# Shaping an antibody against an S4 domain protein

The target is an RNA-binding S4 domain-containing protein, or possibly one domain of it. The site combines helical surface with neighbouring loops and offers charged side chains alongside exposed backbone. All structures and binding effects here are predicted by computer rather than measured in a laboratory.

Target sequence: MPETKKIKINTEYIKLDQLLKFAGLTMTGGEAKTAVASGSVMVNGAPCLLRGKKIRAGDTVSYNGVVIEVISQ

Starting antibody Fv: VH: EVQLVESGGGLVQPGGSLRLSCAASGFNFNNYVIDWVRQAPGKGLEWVADVFSNPFFKIYNQRFKGRFTLSVDRSKNTLYLQMNSLRAEDTAVYYCARENDFHWAFDYWGQGTLVTVSS VL: DIQMTQSPSSLSASVGDRVTITCKASQDVDDELAWYQQKPGKAPKLLIYSASNLQTGVPSRFSGSGSGTDFTLTISSLQPEDFATYYCQQYYAYPYTFGQGTKVEIK

Co-folded model of the target and the binder:
Amino acid sequence: MPETKKIKINTEYIKLDQLLKFAGLTMTGGEAKTAVASGSVMVNGAPCLLRGKKIRAGDTVSYNGVVIEVISQ
Amino acid sequence: EVQLVESGGGLVQPGGSLRLSCAASGFNFNNYVIDWVRQAPGKGLEWVADVFSNPFFKIYNQRFKGRFTLSVDRSKNTLYLQMNSLRAEDTAVYYCARENDFHWAFDYWGQGTLVTVSS
Amino acid sequence: DIQMTQSPSSLSASVGDRVTITCKASQDVDDELAWYQQKPGKAPKLLIYSASNLQTGVPSRFSGSGSGTDFTLTISSLQPEDFATYYCQQYYAYPYTFGQGTKVEIK
């Protein structure tokens, strides 16, 4: 079963690699960058290779069995 | 102090091979992406590849088509670039550079090592 | 590949002049653009990251602006130590690419 988290952002968006680190799915920025580059990260159900992809409230991101739902504060 | 030191450059004939080293100190090598960037004499900069050591991951500029291979020795904090089937166009100073772990621009560079491919 | 085109290729300016260098990307690179300074015989040095953020230790006379495809590096008051070649670089998409460089000469 996937673990699901809701992550609140107080800005218009957060970049994908920053979100992975902010949400604790990766320990380092380098891990986040490589996870995205390897095709291991899904945004809204599709693989995303853009580490700078702008993630907004209503988007979902999954990595390593964890699903993030991004919500506004 | 963050330092990157390249070595292993030299003169090699076309078709030959050469192994470059990038020795890192003053930071946790496992937390940063390291890139190779080259510069032909009197020319601009060209990105060659990047590597992350933990977990091991690498991306190459496709124009090198498997001629270049990256490896790491975590115990020595050292990145290697194995260059095979060398051509005159590979003549360049080869730099290693560290990506900042927040914004990804190359915040520290080594001094470079010169590779000359000539008959 | 995303091509980065700098203008001008070279310029001469006097100490105290305002210098502007432009960089144009062949595709949208958002704000994922850096500027580097390179002096003869030396490695490049990071000046600006994310299009407009000044790297720690870089003098405030350097500034960057732009997003998308059109970017500018400005030196507000040129100093003798600013004689160098300047490169823009996109890191939005692989392969990372650099502009051809702009050589700034001090008169």
């Amino acid at each position: 079963m996937p673990e699901t988290k809701k992550i609140k952002i107080n800005t218009e968006y957060i970049k994908l690699d920053q979100l992975l680190k902010f949400a604790g799915l990766t320990m380092t920025g380098g891990e986040a960058k490589t996870a995205v580059a390897s095709g291991s990260v899904m945004v809204n159900g599709a693989p995303c290779l853009l580490r700078g992809k702008k993630i907004r409230a209503g988007d979902t991101v999954s990595y390593n069995g964890v699903v993030i739902e991004v919500i506004s504060q | 102090e963050v330092q990157l030191v390249e070595s292993g450059g030299g003169l090699v004939q076309p078709g030959g091979s050469l192994r470059l080293s990038c020795a890192a100190s003053g930071f946790n090598f496992n937390n940063y992406v390291i890139d190779w960037v080259r510069q032909a004499p009197g020319k601009g900069l060209e990105w060659v590849a990047d590597v992350f050591s933990n977990p091991f991951f690498k991306i190459y500029n496709q124009r090198f088509k498997g001629r270049f291979t990256l490896s790491v020795d975590r115990s020595k904090n050292t990145l290697y670039l194995q260059m095979n089937s060398l051509r005159a166009e590979d003549t360049a100073v080869y730099y290693c550079a560290r990506e900042n772990d927040f914004h990804w621009a190359f915040d520290y560079w080594g001094q470079g090592t010169l590779v000359t491919v000539s008959s | 590949d995303i091509q980065m085109t700098q203008s001008p290729s070279s310029l001469s300016a006097s100490v105290g002049d305002r210098v502007t260098i432009t960089c144009k990307a062949s595709q949208d690179v958002d704000d994922e653009l850096a500027w580097y300074q390179q002096k003869p015989g030396k490695a490049p040095k990071l000046l600006i990251y994310s299009a407009s953020n000044l790297q720690t230790g870089v003098p405030s006379r350097f500034s960057g602006s732009g997003s998308g495809t059109d970017f500018t590096l400005t030196i507000s008051s040129l100093q003798p130590e600013d004689f160098a070649t300047y490169y823009c670089q996109q890191y939005y998409a692989y392969p990372y690419t650099f502009g051809q460089g702009t050589k700034v000469e001090i008169k």

The prefixes H: and L: mark the antibody's heavy and light chains, and unprefixed residues belong to the target. Numbering is sequential along each chain. Each trial is built on, and compared with, the baseline, the best design so far.

## Trial 1: H:N31T and H:W104Q

The sequence containing H:N31T and H:W104Q is predicted to bind more tightly. The starting antibody has no reliable placement on the target, whereas now H:Thr31 in CDR-H1 rests against Thr28 and H:Gln104 in CDR-H3 against Arg51. Removing the bulky tryptophan may make room, although the two effects cannot be separated. Both substitutions enter the baseline.

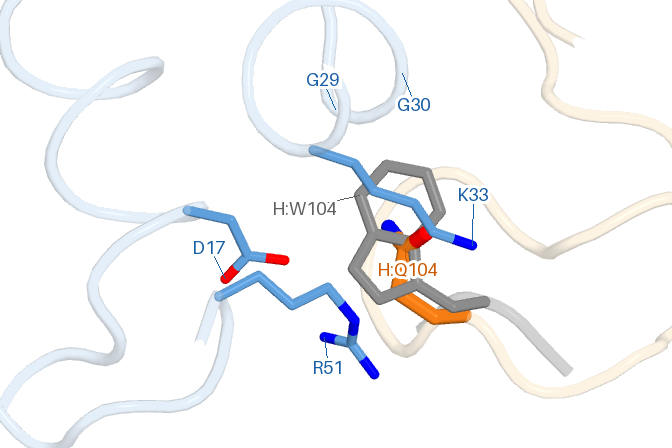
H:W104Q near Asp17, Lys33 and Arg51, with the old side chain gray, the new one orange and target residues blue. In every panel, a dashed line is a polar contact in that particular model; the discussion ignores those that don't recur across predictions.

## Trial 2: L:A93P

The computed affinity of the L:A93P variant comes out far ahead of the baseline. In CDR-L3, the alanine makes no lasting contact, and proline only grazes Leu50. However, L:Tyr92 now meets Gly52 and L:Asp30 meets Lys54. Proline restricts the backbone, so it plausibly holds the loop in a useful shape. It is carried forward.

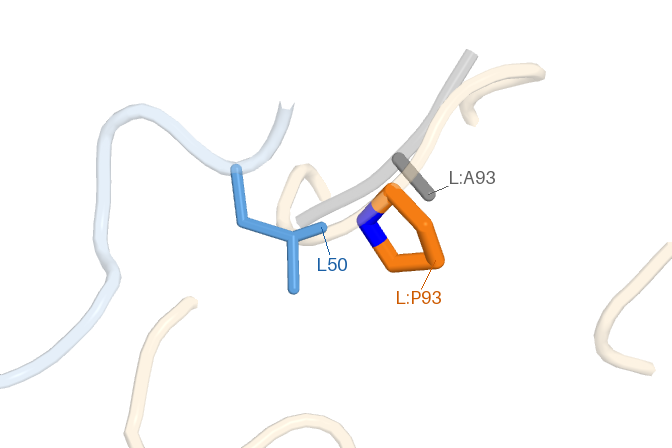
L:A93P beside Leu50.

## Trial 3: H:T31L and H:F57N

The variant with H:T31L and H:F57N looks like a much worse binder in the model, and its placement becomes uncertain. In the baseline, H:Thr31 touches Thr28, while H:Phe57 in CDR-H2 covers Thr34, Ala37 and Ser38. Small, polar asparagine probably covers this helical patch poorly, though leucine may also be responsible. Neither is kept.

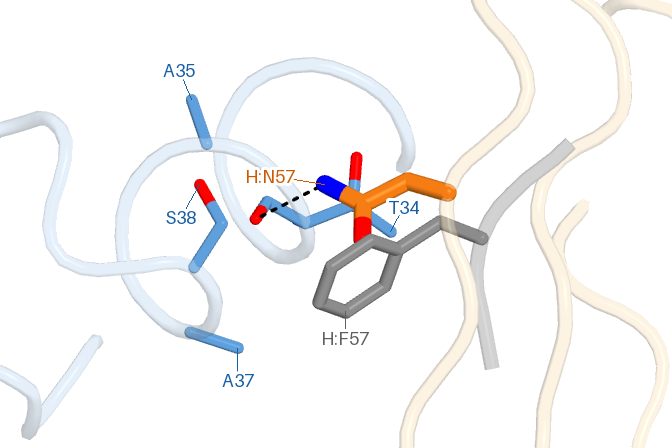
H:F57N near Thr34, Ala37 and Ser38.

## Trial 4: H:F52Q and H:F57Y

With H:F52Q and H:F57Y, recognition of the target is expected to deteriorate sharply. No dependable complex emerges. H:Phe52, also in CDR-H2, normally lies against Gly30 and Glu31, and glutamine lacks its flat, nonpolar face. Tyrosine preserves the ring at H:57 but adds a hydroxyl that may fit badly. The baseline stands.

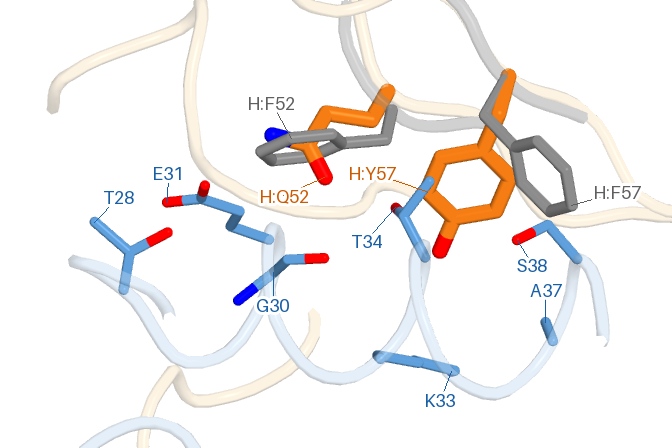
H:F57Y and H:F52Q laid onto the earlier design's pose, near Gly30, Glu31, Thr34, Ala37 and Ser38.

## Trial 5: H:F52H and L:Y91W

The variant carrying H:F52H and L:Y91W is predicted to be a far weaker binder, again without a trustworthy orientation. Histidine offers Gly30 and Glu31 a smaller, more polar ring. In CDR-L3, L:Tyr91 only brushes Arg51, and tryptophan could crowd its surroundings. Either might explain the loss, and both are dropped.

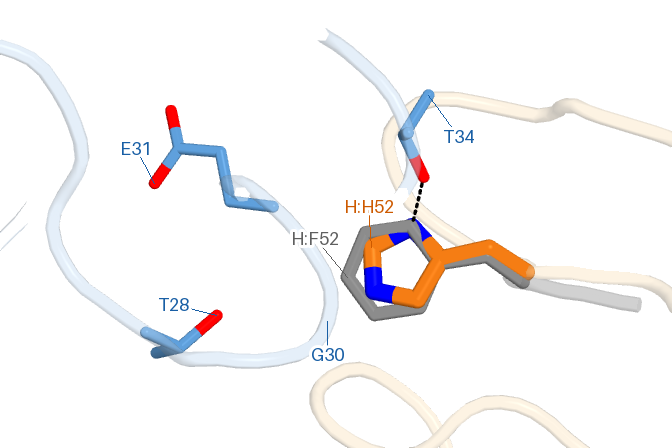
H:F52H near Thr28, Gly30, Glu31 and Thr34.

## Trial 6: H:T31D, H:E99L and L:D30F

For H:T31D, H:E99L and L:D30F, the prediction is greatly reduced binding. The model cannot place this variant reliably. In the baseline, H:Glu99 in CDR-H3 forms a salt bridge with Lys33, as L:Asp30 in CDR-L1 does with Lys54. Nonpolar replacements can sustain neither, while aspartate brings charge to the Thr28 contact. The individual costs are unknown, and all are discarded.

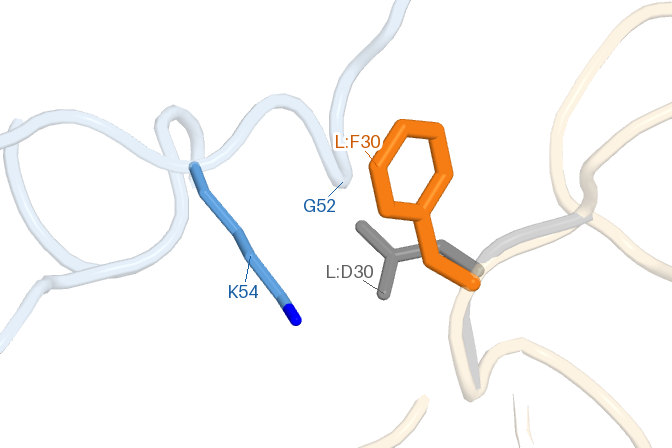
L:D30F laid onto the earlier design's pose, near Gly52 and Lys54.

## Trial 7: H:D50R, H:I59L and L:Y92R

The sequence containing H:D50R, H:I59L and L:Y92R is modelled as binding far more loosely, with no clear docking arrangement. Arginine replaces both H:Asp50, a CDR-H2 salt-bridge partner of Lys33, and L:Tyr92, which lies against Leu50 and Gly52. Repulsion from this lysine- and arginine-rich surface is a plausible cause. H:Ile59, also in CDR-H2, has no persistent contact to lose. The baseline is unchanged.

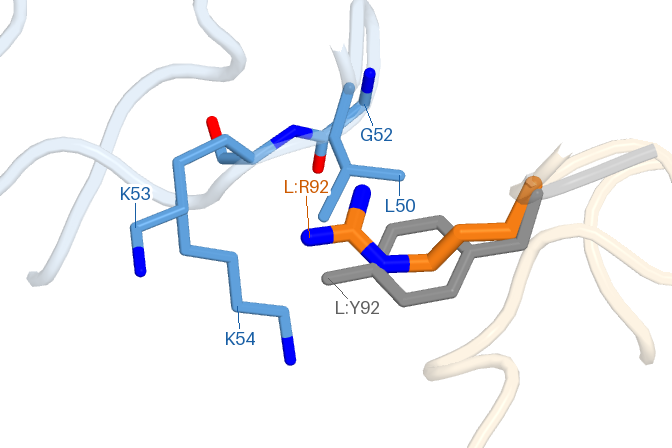
L:Y92R laid onto the earlier design's pose, near Leu50, Gly52, Lys53 and Lys54.

## Trial 8: H:F52Y and H:D101N

The predicted affinity of the variant with H:F52Y and H:D101N falls far behind the baseline. Tyrosine retains the Gly30 and Glu31 contacts, reaches Thr34, and adds hydrogen bonds to Thr28 and the Glu31 backbone. In CDR-H3, H:Asn101 keeps aspartate's hydrogen bond to the Gly30 backbone but loses the one to Gly29 and the salt bridge with Lys21. L:Asp30 also stops nestling against Lys54. The missing charge may outweigh the new bonds, though neither substitution is tested alone. Both are rejected.

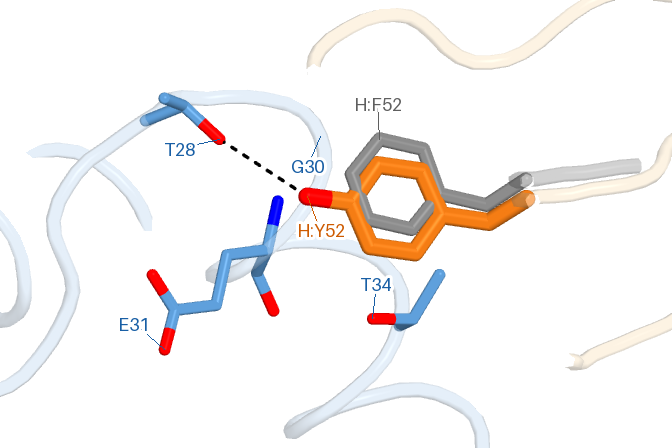
H:F52Y near Thr28, Gly30, Glu31 and Thr34.

## Trial 9: L:D30Q

The L:D30Q variant looks like a better binder in the prediction. Glutamine gives up the salt bridge with Lys54 but still lies against that residue, and it hydrogen-bonds to the Gly52 backbone. Its longer reach and ability to donate hydrogen bonds appear to suit this loop better than a negative charge does. It joins the baseline.

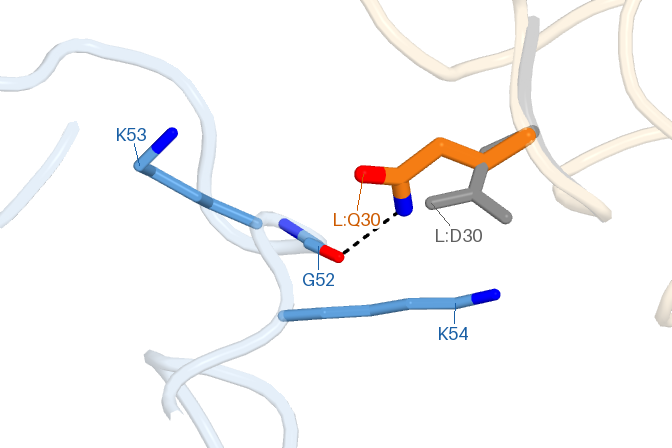
L:D30Q near Gly52, Lys53 and Lys54.

## Trial 10: L:Y96W

With L:Y96W, recognition is predicted to deteriorate. This CDR-L3 tyrosine hydrogen-bonds to Lys33, whereas tryptophan merely leans against it. In these surroundings, a larger ring apparently does not repay the loss of the hydroxyl. The baseline keeps tyrosine.

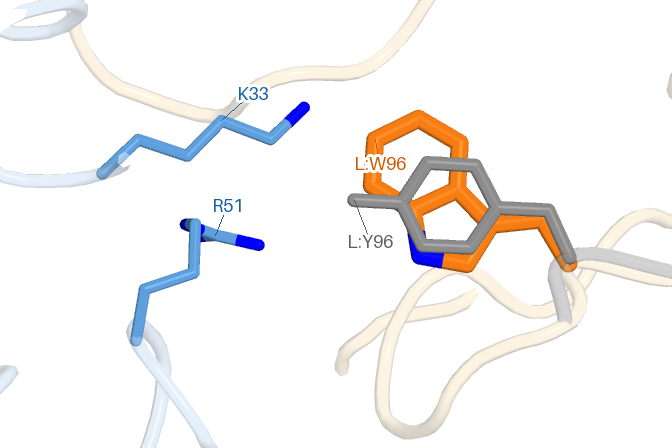
L:Y96W near Lys33 and Arg51.

## Trial 11: H:F102W, H:Q104G and L:Y96W

The variant combining H:F102W, H:Q104G and L:Y96W is computed to be a stronger binder. In CDR-H3, H:Trp102 extends phenylalanine's Gln18 contact to Lys21, and its backbone hydrogen-bonds to Gln18 and Lys33. H:Gly104 only skims Lys33 and Arg51, while L:Trp96 takes over glutamine's contact with Arg51, giving up tyrosine's bond to Lys33.

The salt bridges rearrange too: H:Asp50 and H:Glu99 switch from Lys33 to Arg51, which leaves L:Glu32. H:Thr31 gains a backbone hydrogen bond with Gly30. Glycine may free space for Arg51 to settle against L:Trp96, which would explain why that tryptophan fares differently here. All three are carried forward.

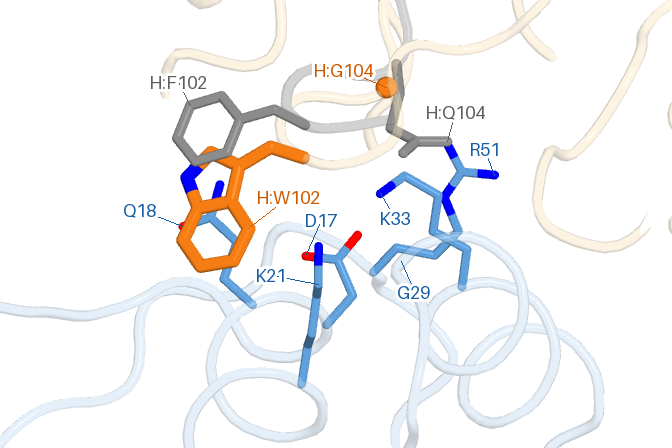
H:F102W and H:Q104G near Gln18, Lys21, Lys33 and Arg51.

## Trial 12: H:W102F and L:Y92G

For H:W102F with L:Y92G, the model predicts a large drop in binding and finds no convincing placement. Phenylalanine offers Gln18 and Lys21 a smaller ring, while glycine removes the side chain that covers Leu50 and Gly52. Since earlier baselines dock with H:Phe102, losing L:Tyr92 is the likelier cause. Neither is adopted.

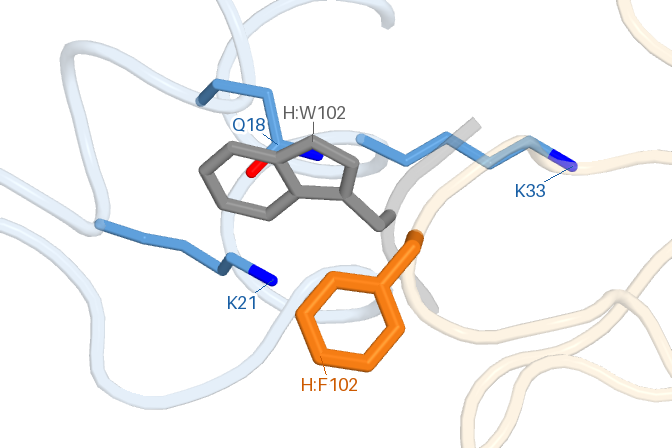
H:W102F near Gln18, Lys21 and Lys33.

## Trial 13: H:T31A and H:D50N

The sequence containing H:T31A and H:D50N is predicted to bind more tightly. Alanine preserves both the Thr28 contact and the backbone bond with Gly30. Asparagine surrenders the salt bridge with Arg51 and makes no regular target contact. Arg51 gains a hydrogen bond to the H:Gly104 backbone, while L:Tyr94 loses touch with both Arg51 and Ala37. These mixed changes do not clearly explain the gain. The pair enters the baseline.

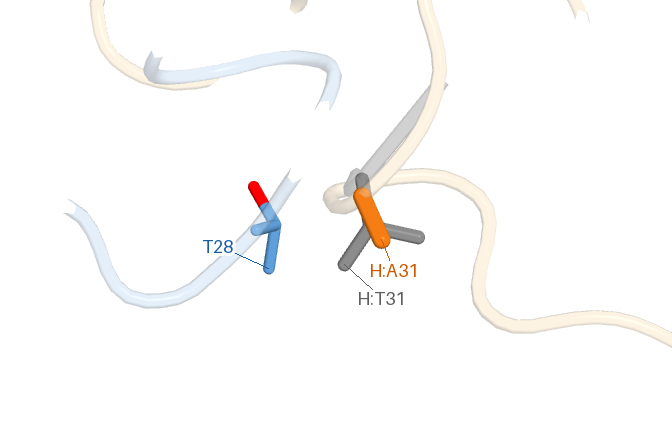
H:T31A beside Thr28.

## Trial 14: H:G104Y

The computed affinity of the H:G104Y variant comes out far behind, and its position on the target is unresolved. Glycine binds Arg51 through its backbone, and a large ring probably intrudes on the space this arrangement needs. Glycine stays.

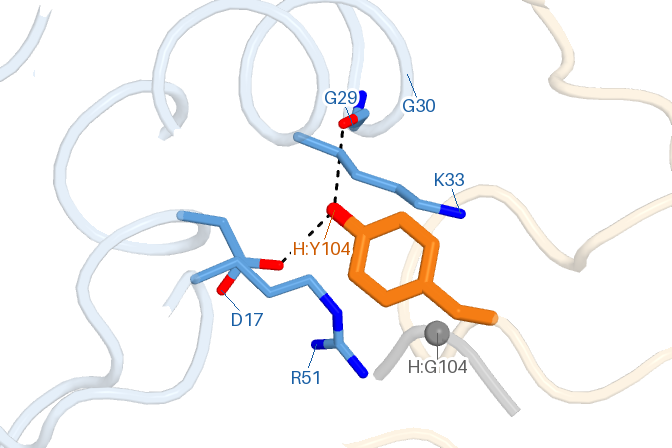
H:G104Y near Asp17, Gly29, Lys33 and Arg51.

## Trial 15: H:G104H

The H:G104H variant looks like a much worse binder in the model. Histidine replaces the backbone bond to Arg51 with a hydrogen bond to Asp17 and contacts with Gly29, Lys33 and Arg51. Elsewhere, H:Glu99 pairs with Lys33, L:Glu32 with Arg51 and L:Asp31 with Tyr13. However, H:Ala31 loses Thr28 and Gly30, and H:Val33 loses Gly30. The added bulk seems to pry CDR-H1 away, and the baseline is retained.

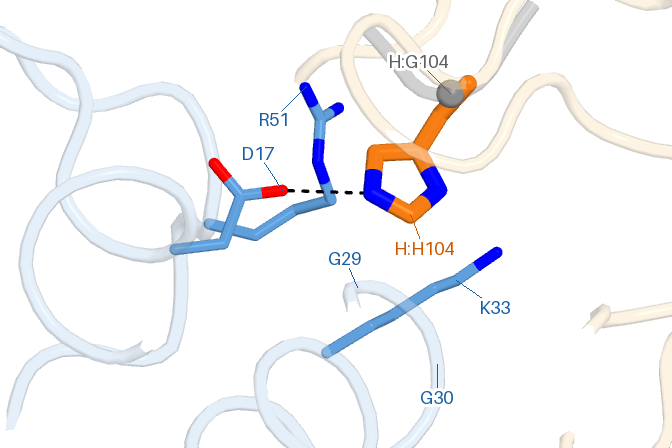
H:G104H near Asp17, Gly29, Lys33 and Arg51.

## Trial 16: H:W102D

With H:W102D, recognition is expected to remain about the same. Aspartate loses the Lys21 contact but still touches Gln18, adds a hydrogen bond to it, and preserves the backbone bond to Lys33. Polar bonding may compensate for the missing ring. The baseline keeps tryptophan.

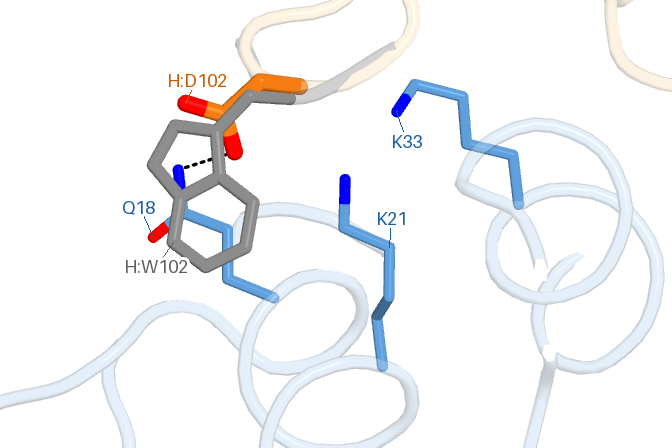
H:W102D near Gln18, Lys21 and Lys33.

## The final design

The best design comes from trial 13 and differs from the start by H:N31A, H:D50N, H:F102W, H:W104G, L:D30Q, L:A93P and L:Y96W. It is predicted to bind far better, with a confidently modelled interface.

Final sequence: VH: EVQLVESGGGLVQPGGSLRLSCAASGFNFNAYVIDWVRQAPGKGLEWVANVFSNPFFKIYNQRFKGRFTLSVDRSKNTLYLQMNSLRAEDTAVYYCARENDWHGAFDYWGQGTLVTVSS VL: DIQMTQSPSSLSASVGDRVTITCKASQDVQDELAWYQQKPGKAPKLLIYSASNLQTGVPSRFSGSGSGTDFTLTISSLQPEDFATYYCQQYYPYPWTFGQGTKVEIK

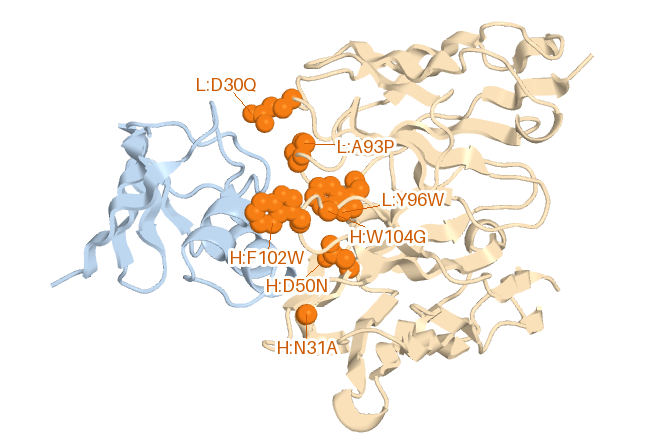
The final complex, with the target pale blue, the antibody pale orange and side chains that differ from the start as orange spheres.

## What this target wants

The predictions favor acidic partners for the target's basic residues: H:Asp101 for Lys21, H:Glu99 for Arg51, and L:Asp31 and L:Glu32 for Lys15. Yet not every salt bridge is needed, since neutral amides serve at L:30 and H:50.

The favored design lays H:Phe52 and H:Phe57 along the helix from Gly30 to Ser38, with L:Tyr92 and L:Trp96 against the loop from Leu50 to Lys53. Proline at L:93 appears to support that loop contact. Small residues at H:31 and H:33 sit close to Gly30, and glycine at H:104 leaves room for Arg51. H:102 accepts either tryptophan or aspartate.

The clearest thing to avoid in this design is a ring at H:104. Tryptophan at L:96 is also disfavored without its accompanying heavy-chain changes. Less certainly, because the evidence comes from combined substitutions, the predictions argue against adding positive charge, neutralizing H:Glu99 or H:Asp101, and replacing the rings at H:52, H:57 or L:92.